A protein surface that mixes hydrophobic side chains with charged ones poses a chemical problem: a binder gains by shielding the first kind from water, but pays for burying the second without a partner. The target here, a cupin domain-containing protein from Sphingomonadales, presents such a mixture on its β-strands and adjoining loops.

Target sequence: MTIVCFGSLDPAGVDAGPASDRIVSGDPRATLWVYHESEDGRFSAGVWQCTPGRWRIACEEQEYCHILSGSGAVISSDGRRFSITAGDQFVVPSGFVGEWEVVETMKKNWVVMLP

Starting minibinder, 64 residues: KLFEEAYKILKNMRGFSYRFARDAVRKILSKEEIKEFLESEYFKDLQKKMSDQKYNILKYALLQ

In silico complex, binder last:
């Protein structure tokens, strides 16, 4: 068994934009690259990129995010705005409800775990 | 008909994993039919029933 080095892989990206009925503003277009998926499929890691826009989220997963480039925010259901930019690291916990906003095309590393 | 069956498998699955879902669907659809299924209204309806993140990781898994 060995480690999974993202730099050694070239997965095909998939179109991963939010559902149209969840879009609040803009025309966010996202691509998802999955670099690793556990055998049971409950743990995954990869890269994501999205153009400007804002959309509603309701998270089933625990998600760790590391913003590589761009800027935007996560907005909680009570309206609190959490600005995010390159270098920021955070967790969106399972059950979080709110919105994601991309102001400048955003790229992130992500890790998700399904309950 | 087979697309509806695949939809029912994915919609009704308990103890869900992405690879398990792929294996179940592949028992009834070929890789080419899966590409067509992903563009169908059946699969698009699943997005309404789950988070975008979960839906898009499932889409990735089905394409493998």
């Amino acid at each position: 068994m060995t480690i999974v080095c993202f730099g050694s892989l070239d997965p095909a990206g998939v179109d991963a934009g939010p559902a149209s009925d969840r879009i609040v503003s803009g025309d966010p277009r996202a691509t998802l690259w999955v670099y690793h998926e556990s055998e049971d499929g409950r743990f995954s890691a990869g890269v994501w990129q999205c153009t400007p826009g804002r959309w509603r989220i309701a998270c089933e997963e625990q998600e760790y995010c590391h913003i590589l480039s761009g800027s935007g925010a996560v907005i909680s259901s009570d309206g609190r705005r959490f600005s995010i930019t390159a270098g920021d690291q955070f967790v969106v916990p399972s059950g979080f409800v709110g919105e994601w906003e991309v102001v400048e095309t955003m790229k992130k590393n992500w890790v998700v775990m399904l309950p | 008909k087979l697309f509806e069956e695949a939809y029912k498998i994915l919609k009704n699955m308990r103890g869900f994993s992405y690879r398990f879902a792929r294996d179940a669907v592949r028992k009834i659809l070929s890789k080419e039919e899966i590409k067509e299924f992903l563009e169908s209204e059946y699969f698009k309806d699943l997005q309404k029933k789950m988070s975008d993140q979960k839906y898009n990781i499932l889409k990735y898994a089905l394409l493998q």

All complexes described here are computed models, and all binding outcomes are predictions rather than measurements.

The first variant makes the change Gln53Met in the binder's fifth helix, where glutamine rests against target Glu61 and Val112. What this produces is much tighter predicted binding. Methionine keeps both contacts and also reaches target Leu32 and Trp110, probably because a flexible, nonpolar side chain suits this hydrophobic patch better than an amide. The change is carried forward.

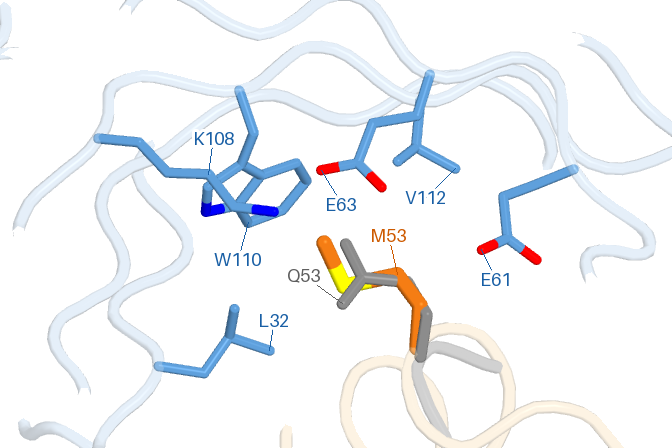
Gln53Met, with the old side chain gray, the new one orange, and target residues including Leu32, Trp110 and Val112 blue. In every panel, a dashed line is a polar contact in that particular model; the discussion ignores those that don't recur across predictions.

The next variant combines Arg22Glu, Ser51Leu and Ala61Arg. Binder Arg22 forms a salt bridge with target Glu37, which Ala61 grazes, while Ser51 hydrogen-bonds to target Glu60 and Glu61. This sequence is predicted to bind far more loosely and is discarded. No reliable bound arrangement emerges, so charge repulsion and lost hydrogen bonding are only possible explanations.

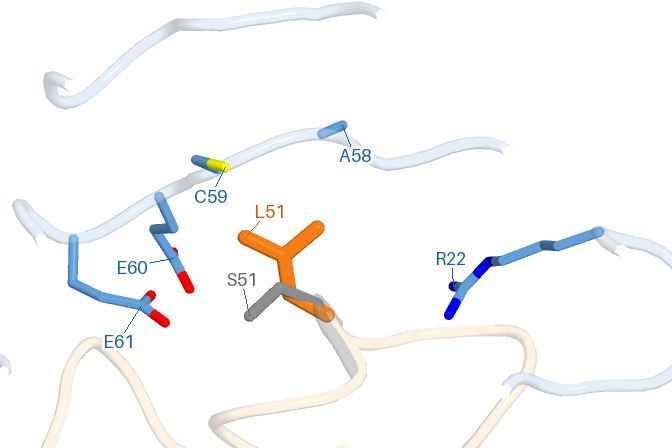
Ser51Leu beside target Arg22, Glu60 and Glu61.

Tyr18Phe removes the hydroxyl from a second-helix ring that lies against target Leu114. According to the prediction, this makes the binder worse at holding the target, so tyrosine stays. Phenylalanine touches target Gly41 and Leu114, but contacts elsewhere disappear, including the salt bridge to target Glu37. Those losses may matter more than the ring's own packing.

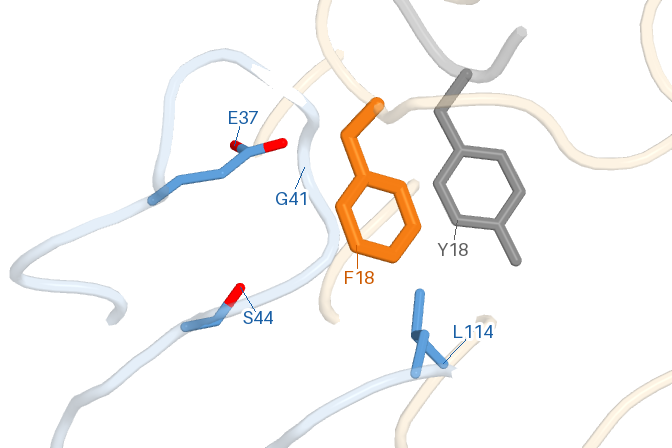
Tyr18Phe near target Gly41 and Leu114, with the old binder overlaid on the new pose.

Tyr18His, Lys54Phe and Ile57Glu come together. Tyr18 and Lys54 touch target Leu114, Lys54 also pairs with target Glu60, and Ile57, in the fifth helix, covers target Trp110 and Val112. The result is much weaker predicted binding, and none is kept. Histidine makes only glancing contacts, phenylalanine forfeits the salt bridge, and Glu57 hydrogen-bonds to target Ser44 but approaches target Glu37. Placing a carboxylate between hydrophobic residues and a like charge plausibly contributes.

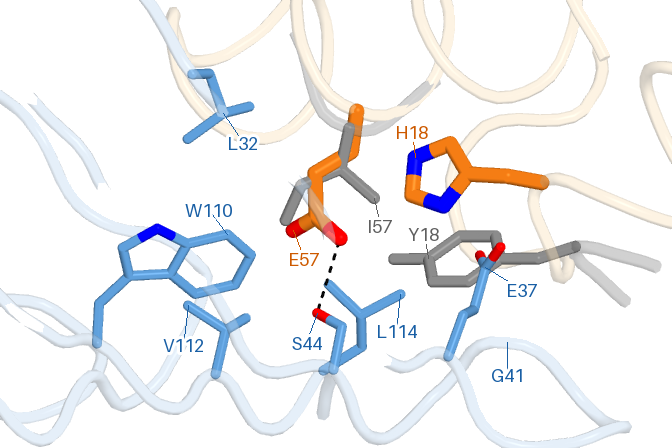
Ile57Glu and Tyr18His with target Glu37, Ser44, Trp110 and Leu114.

Another variant carries Arg19Lys, Gln47Arg and Tyr60Gln. Arg19 pairs with target Glu39, Gln47 meets target Gly17, Ala19 and Arg22, and Tyr60 lies across target Val14 and Val34. The sequence is expected to bind far more loosely and is set aside. Its complex cannot be modelled with confidence, leaving lost aromatic packing as one candidate cause.

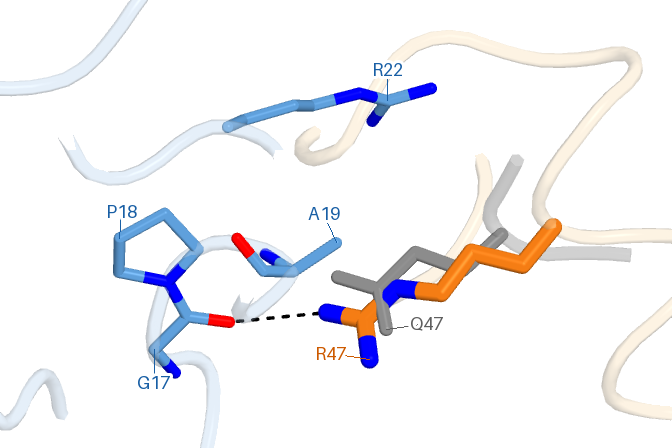
Gln47Arg beside target Gly17, Pro18, Ala19 and Arg22.

Arg22Lys alters the second-helix residue that pairs with target Glu37. The prediction is a binder worse at holding the target, so arginine remains. Lysine finds no lasting partner, suggesting that its shorter reach or less versatile hydrogen bonding is a handicap in this setting.

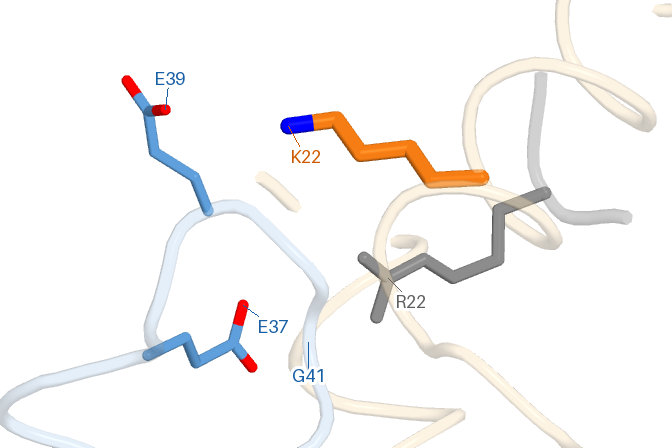
Arg22Lys near target Glu37, Glu39 and Gly41.

Phe20Glu, Lys54Ile and Ala61Leu follow. Phe20 has no persistent target contact, Lys54 meets target Glu60 and Leu114, and Ala61 just reaches target Glu37. Together the changes produce tighter predicted binding, and all three join Met53 in the best design so far. Ile54 fits against target Glu60, Glu61 and Leu114, Leu61 meets target Val34 and Glu37, and Glu20 stays uninvolved. Added packing along the fifth helix may outweigh the lost salt bridge, although no change is isolated.

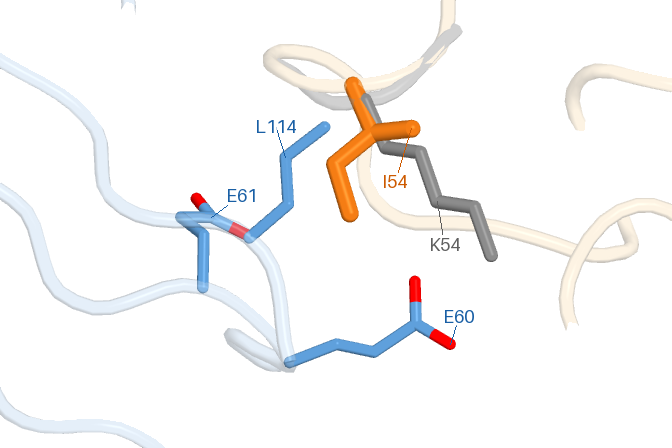
Lys54Ile with target Glu60, Glu61 and Leu114.

On this background come Tyr18Phe, Arg22Lys and Lys49Tyr. Tyr18 touches target Leu114, binder Arg22 pairs with target Glu37, and Lys49 has no regular partner. The sequence containing all three is predicted to bind more tightly and becomes the best design so far. Phe18 adds packing and a backbone hydrogen bond with target Gly41, Lys22 keeps the salt bridge, and Tyr49 makes no lasting contact. Two of these changes were unfavorable singly, so their effects appear to depend on context, though the contacts cannot show which part of that context matters.

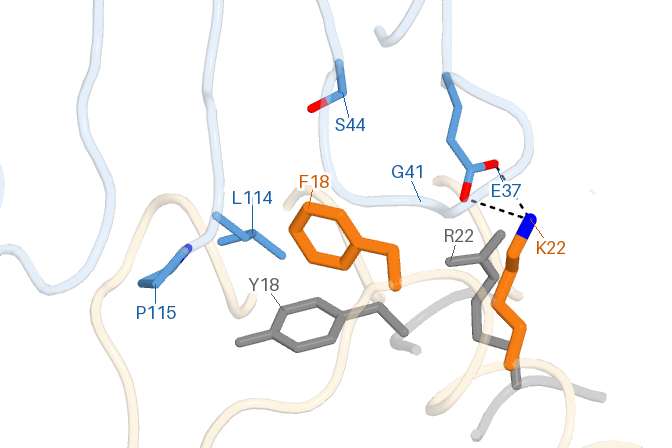
Tyr18Phe and Arg22Lys with target Glu37, Gly41 and Leu114.

The next variant introduces Arg14Tyr, Met53Phe and Ile57Glu. Loop residue Arg14 has no stable contact, Met53 touches target Leu32, Glu63 and Trp110, and Ile57 now spans target Leu32, Val34, Trp110 and Val112. According to the prediction, the binder becomes far worse at holding the target, and the changes are dropped. Tyr14 stays unengaged and Phe53 still covers the hydrophobic patch, but Glu57 loses that packing and again approaches target Glu37, making it the likeliest cause.

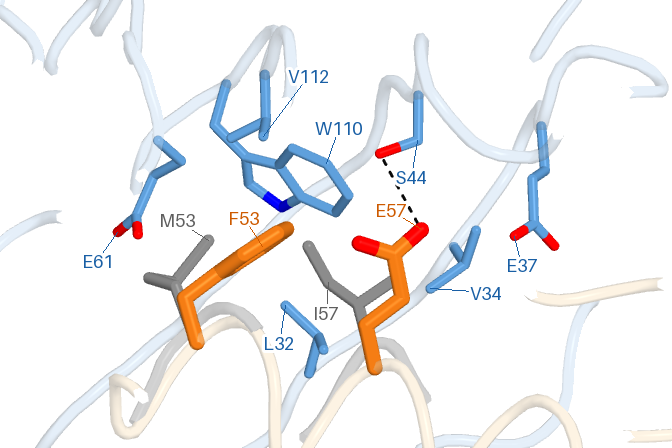
Met53Phe and Ile57Glu with target Leu32, Glu37, Ser44 and Trp110.

Ile57Pro changes only the residue spanning that patch. What it produces is much weaker predicted binding, so isoleucine stays. Proline retains only target Leu32, and binder Asp52 loses contacts too. Besides covering less surface, proline lacks a backbone amide hydrogen and may distort the helix.

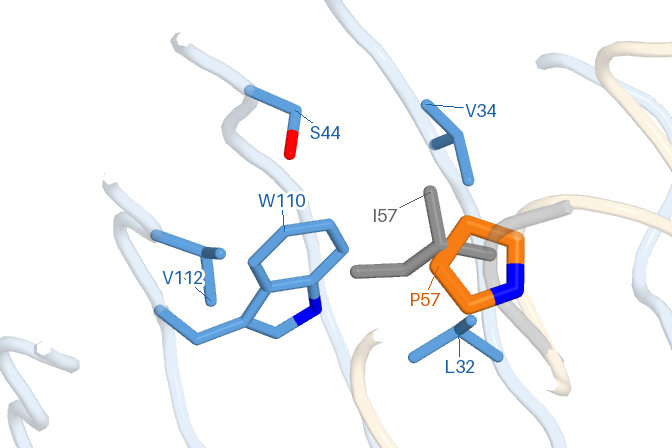
Ile57Pro with target Leu32, Val34, Trp110 and Val112.

Phe16Tyr, Lys22His and Leu61Arg are made together. Phe16 brushes target Leu114, Lys22 pairs with target Glu37, and Leu61 rests on target Val34 and Glu37. This sequence binds more loosely in the prediction and is not retained. Tyr16 remains peripheral, His22 loses the salt bridge, and Arg61 scarcely reaches target Glu37. Histidine's usually neutral ring and the lost leucine packing could both contribute.

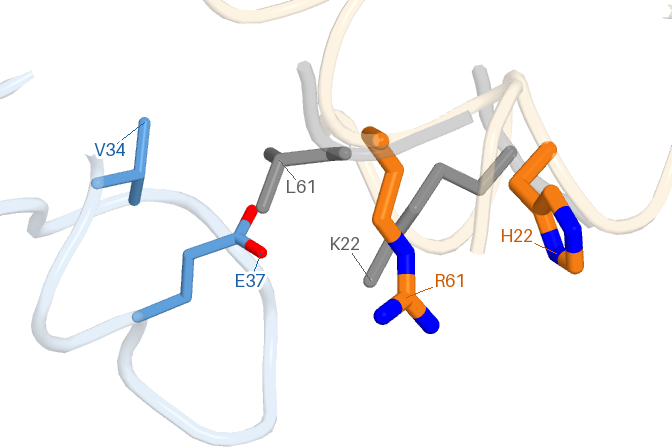
Leu61Arg and Lys22His near target Val34 and Glu37.

Leu61Phe alone replaces the leucine touching target Val34 and Glu37. The modelled binder is worse at holding the target, and leucine is kept. Phenylalanine contacts only target Glu37, whose salt bridge to binder Lys22 disappears. The larger, rigid ring seems a poorer fit for this space.

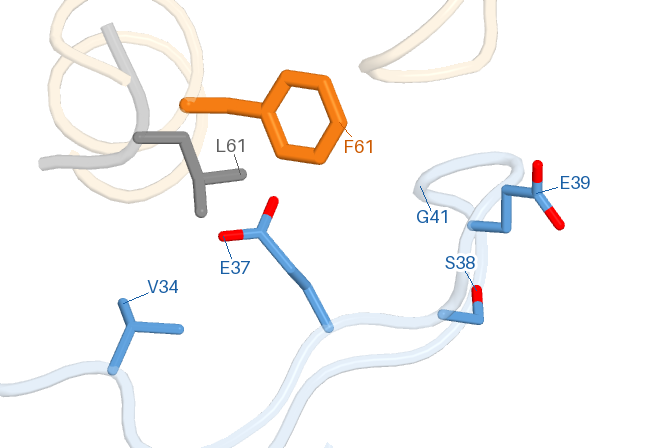
Leu61Phe with target Val34, Glu37 and Glu39.

Asp52Leu changes a fifth-helix residue that lies against target Pro18, hydrogen-bonds to the backbone of target Ala19 and forms a salt bridge with target Arg22. The outcome is much weaker predicted binding, so aspartate remains. Leucine preserves only the Pro18 contact. Because the two side chains branch similarly, the loss probably reflects the missing carboxylate.

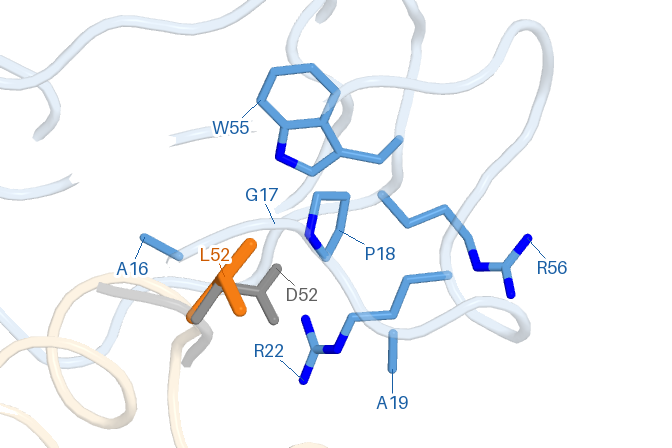
Asp52Leu with target Pro18, Ala19 and Arg22.

Ile57Met substitutes an unbranched chain for the isoleucine on target Leu32, Val34, Trp110 and Val112. The sequence is predicted to bind far more loosely and is rejected. Methionine trades target Val34 for Ser44, and binder residues 17 to 19 each lose a contact. The local difference hardly explains so large an effect, but isoleucine's compact shape may help seat the whole binder.

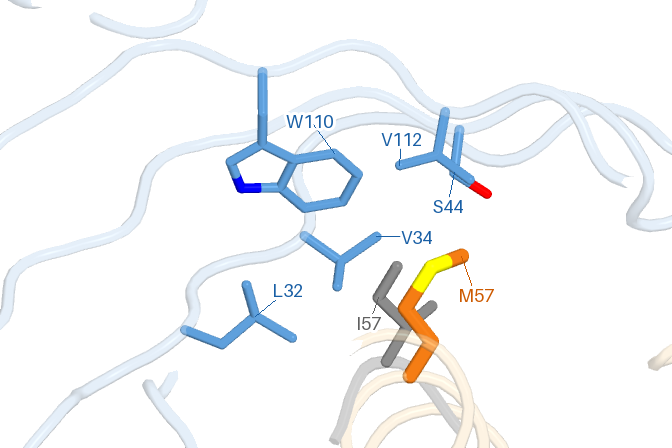
Ile57Met with target Leu32, Val34, Ser44, Trp110 and Val112.

A further variant combines Leu2Lys, Met53Ile and Asn56Phe. Leu2 has no sustained contact, Met53 meets target Leu32, Glu63 and Trp110, and Asn56 hydrogen-bonds to the backbone of target Ala16. According to the prediction, this binder is far worse at holding the target, and it is not pursued. Lys2 stays unengaged, Ile53 touches target Glu61, Trp110 and Val112, and Phe56 lies along target residues 15 to 17 without the hydrogen bond. Losing that bond or the reach to target Leu32 could be responsible.

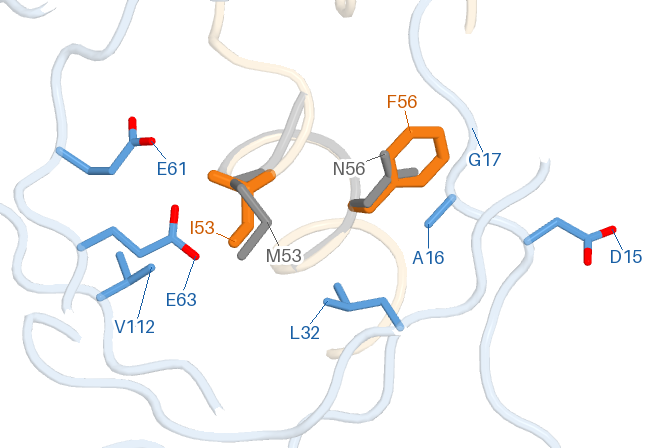
Met53Ile and Asn56Phe with target Ala16, Leu32, Glu61 and Val112.

Phe18His replaces the residue that touches target Gly41 and Leu114 and shares a backbone hydrogen bond with the former. It produces weaker predicted binding, so phenylalanine stays. Histidine keeps only target Leu114, while binder Ser17 and Arg19 also lose packing. A smaller, more polar ring may anchor this segment less well.

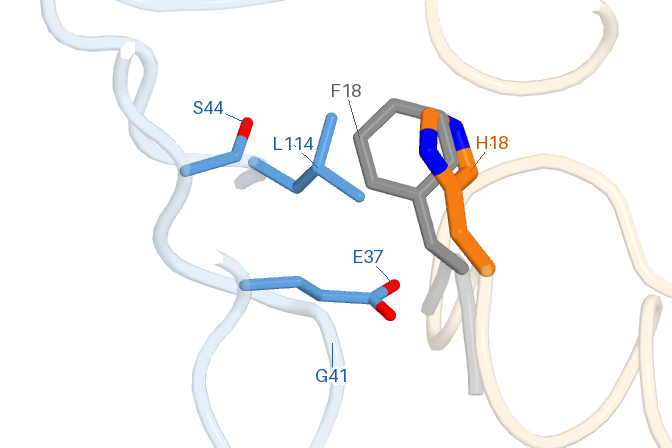
Phe18His near target Glu37, Gly41 and Leu114.

The best design overall carries Tyr18Phe, Phe20Glu, Arg22Lys, Lys49Tyr, Gln53Met, Lys54Ile and Ala61Leu. Its interface is confidently modelled, and it is predicted to bind far more tightly than the start.

Final sequence: KLFEEAYKILKNMRGFSFREAKDAVRKILSKEEIKEFLESEYFKDLQKYMSDMIYNILKYLLLQ

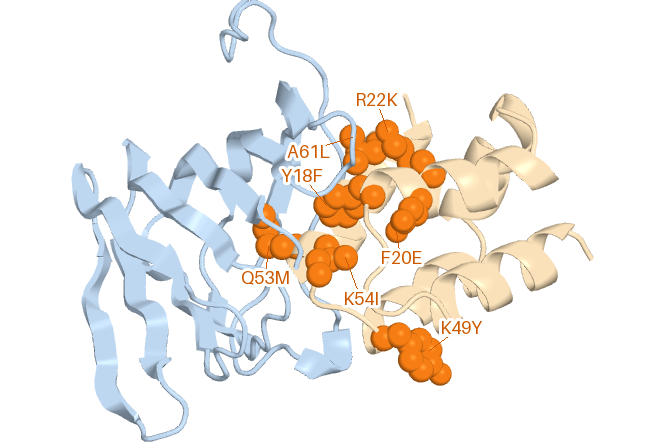
The final complex, with the target pale blue, the binder pale orange and the changed side chains as orange spheres.

The predictions favor a binder helix that lays well-fitted nonpolar side chains across target Leu32, Val34, Trp110 and Val112: flexible methionine at binder position 53, branched isoleucine at 57 and leucine at 61, with Ile54 and Tyr60 packing alongside. Hydrophobicity alone is insufficient, since methionine at 57 and phenylalanine at 61 both weaken predicted binding. Proline at 57 is also disfavored, as is every combination tried with a charge at 57 or 61.

Around this center, the predictions favor keeping polar partners, most clearly binder Asp52 with target Arg22, and more tentatively Asn56 with the target backbone. On the second helix they favor a positive residue at 22 that reaches target Glu37, and phenylalanine or tyrosine rather than histidine at 18, with the better choice at each depending on the surrounding sequence.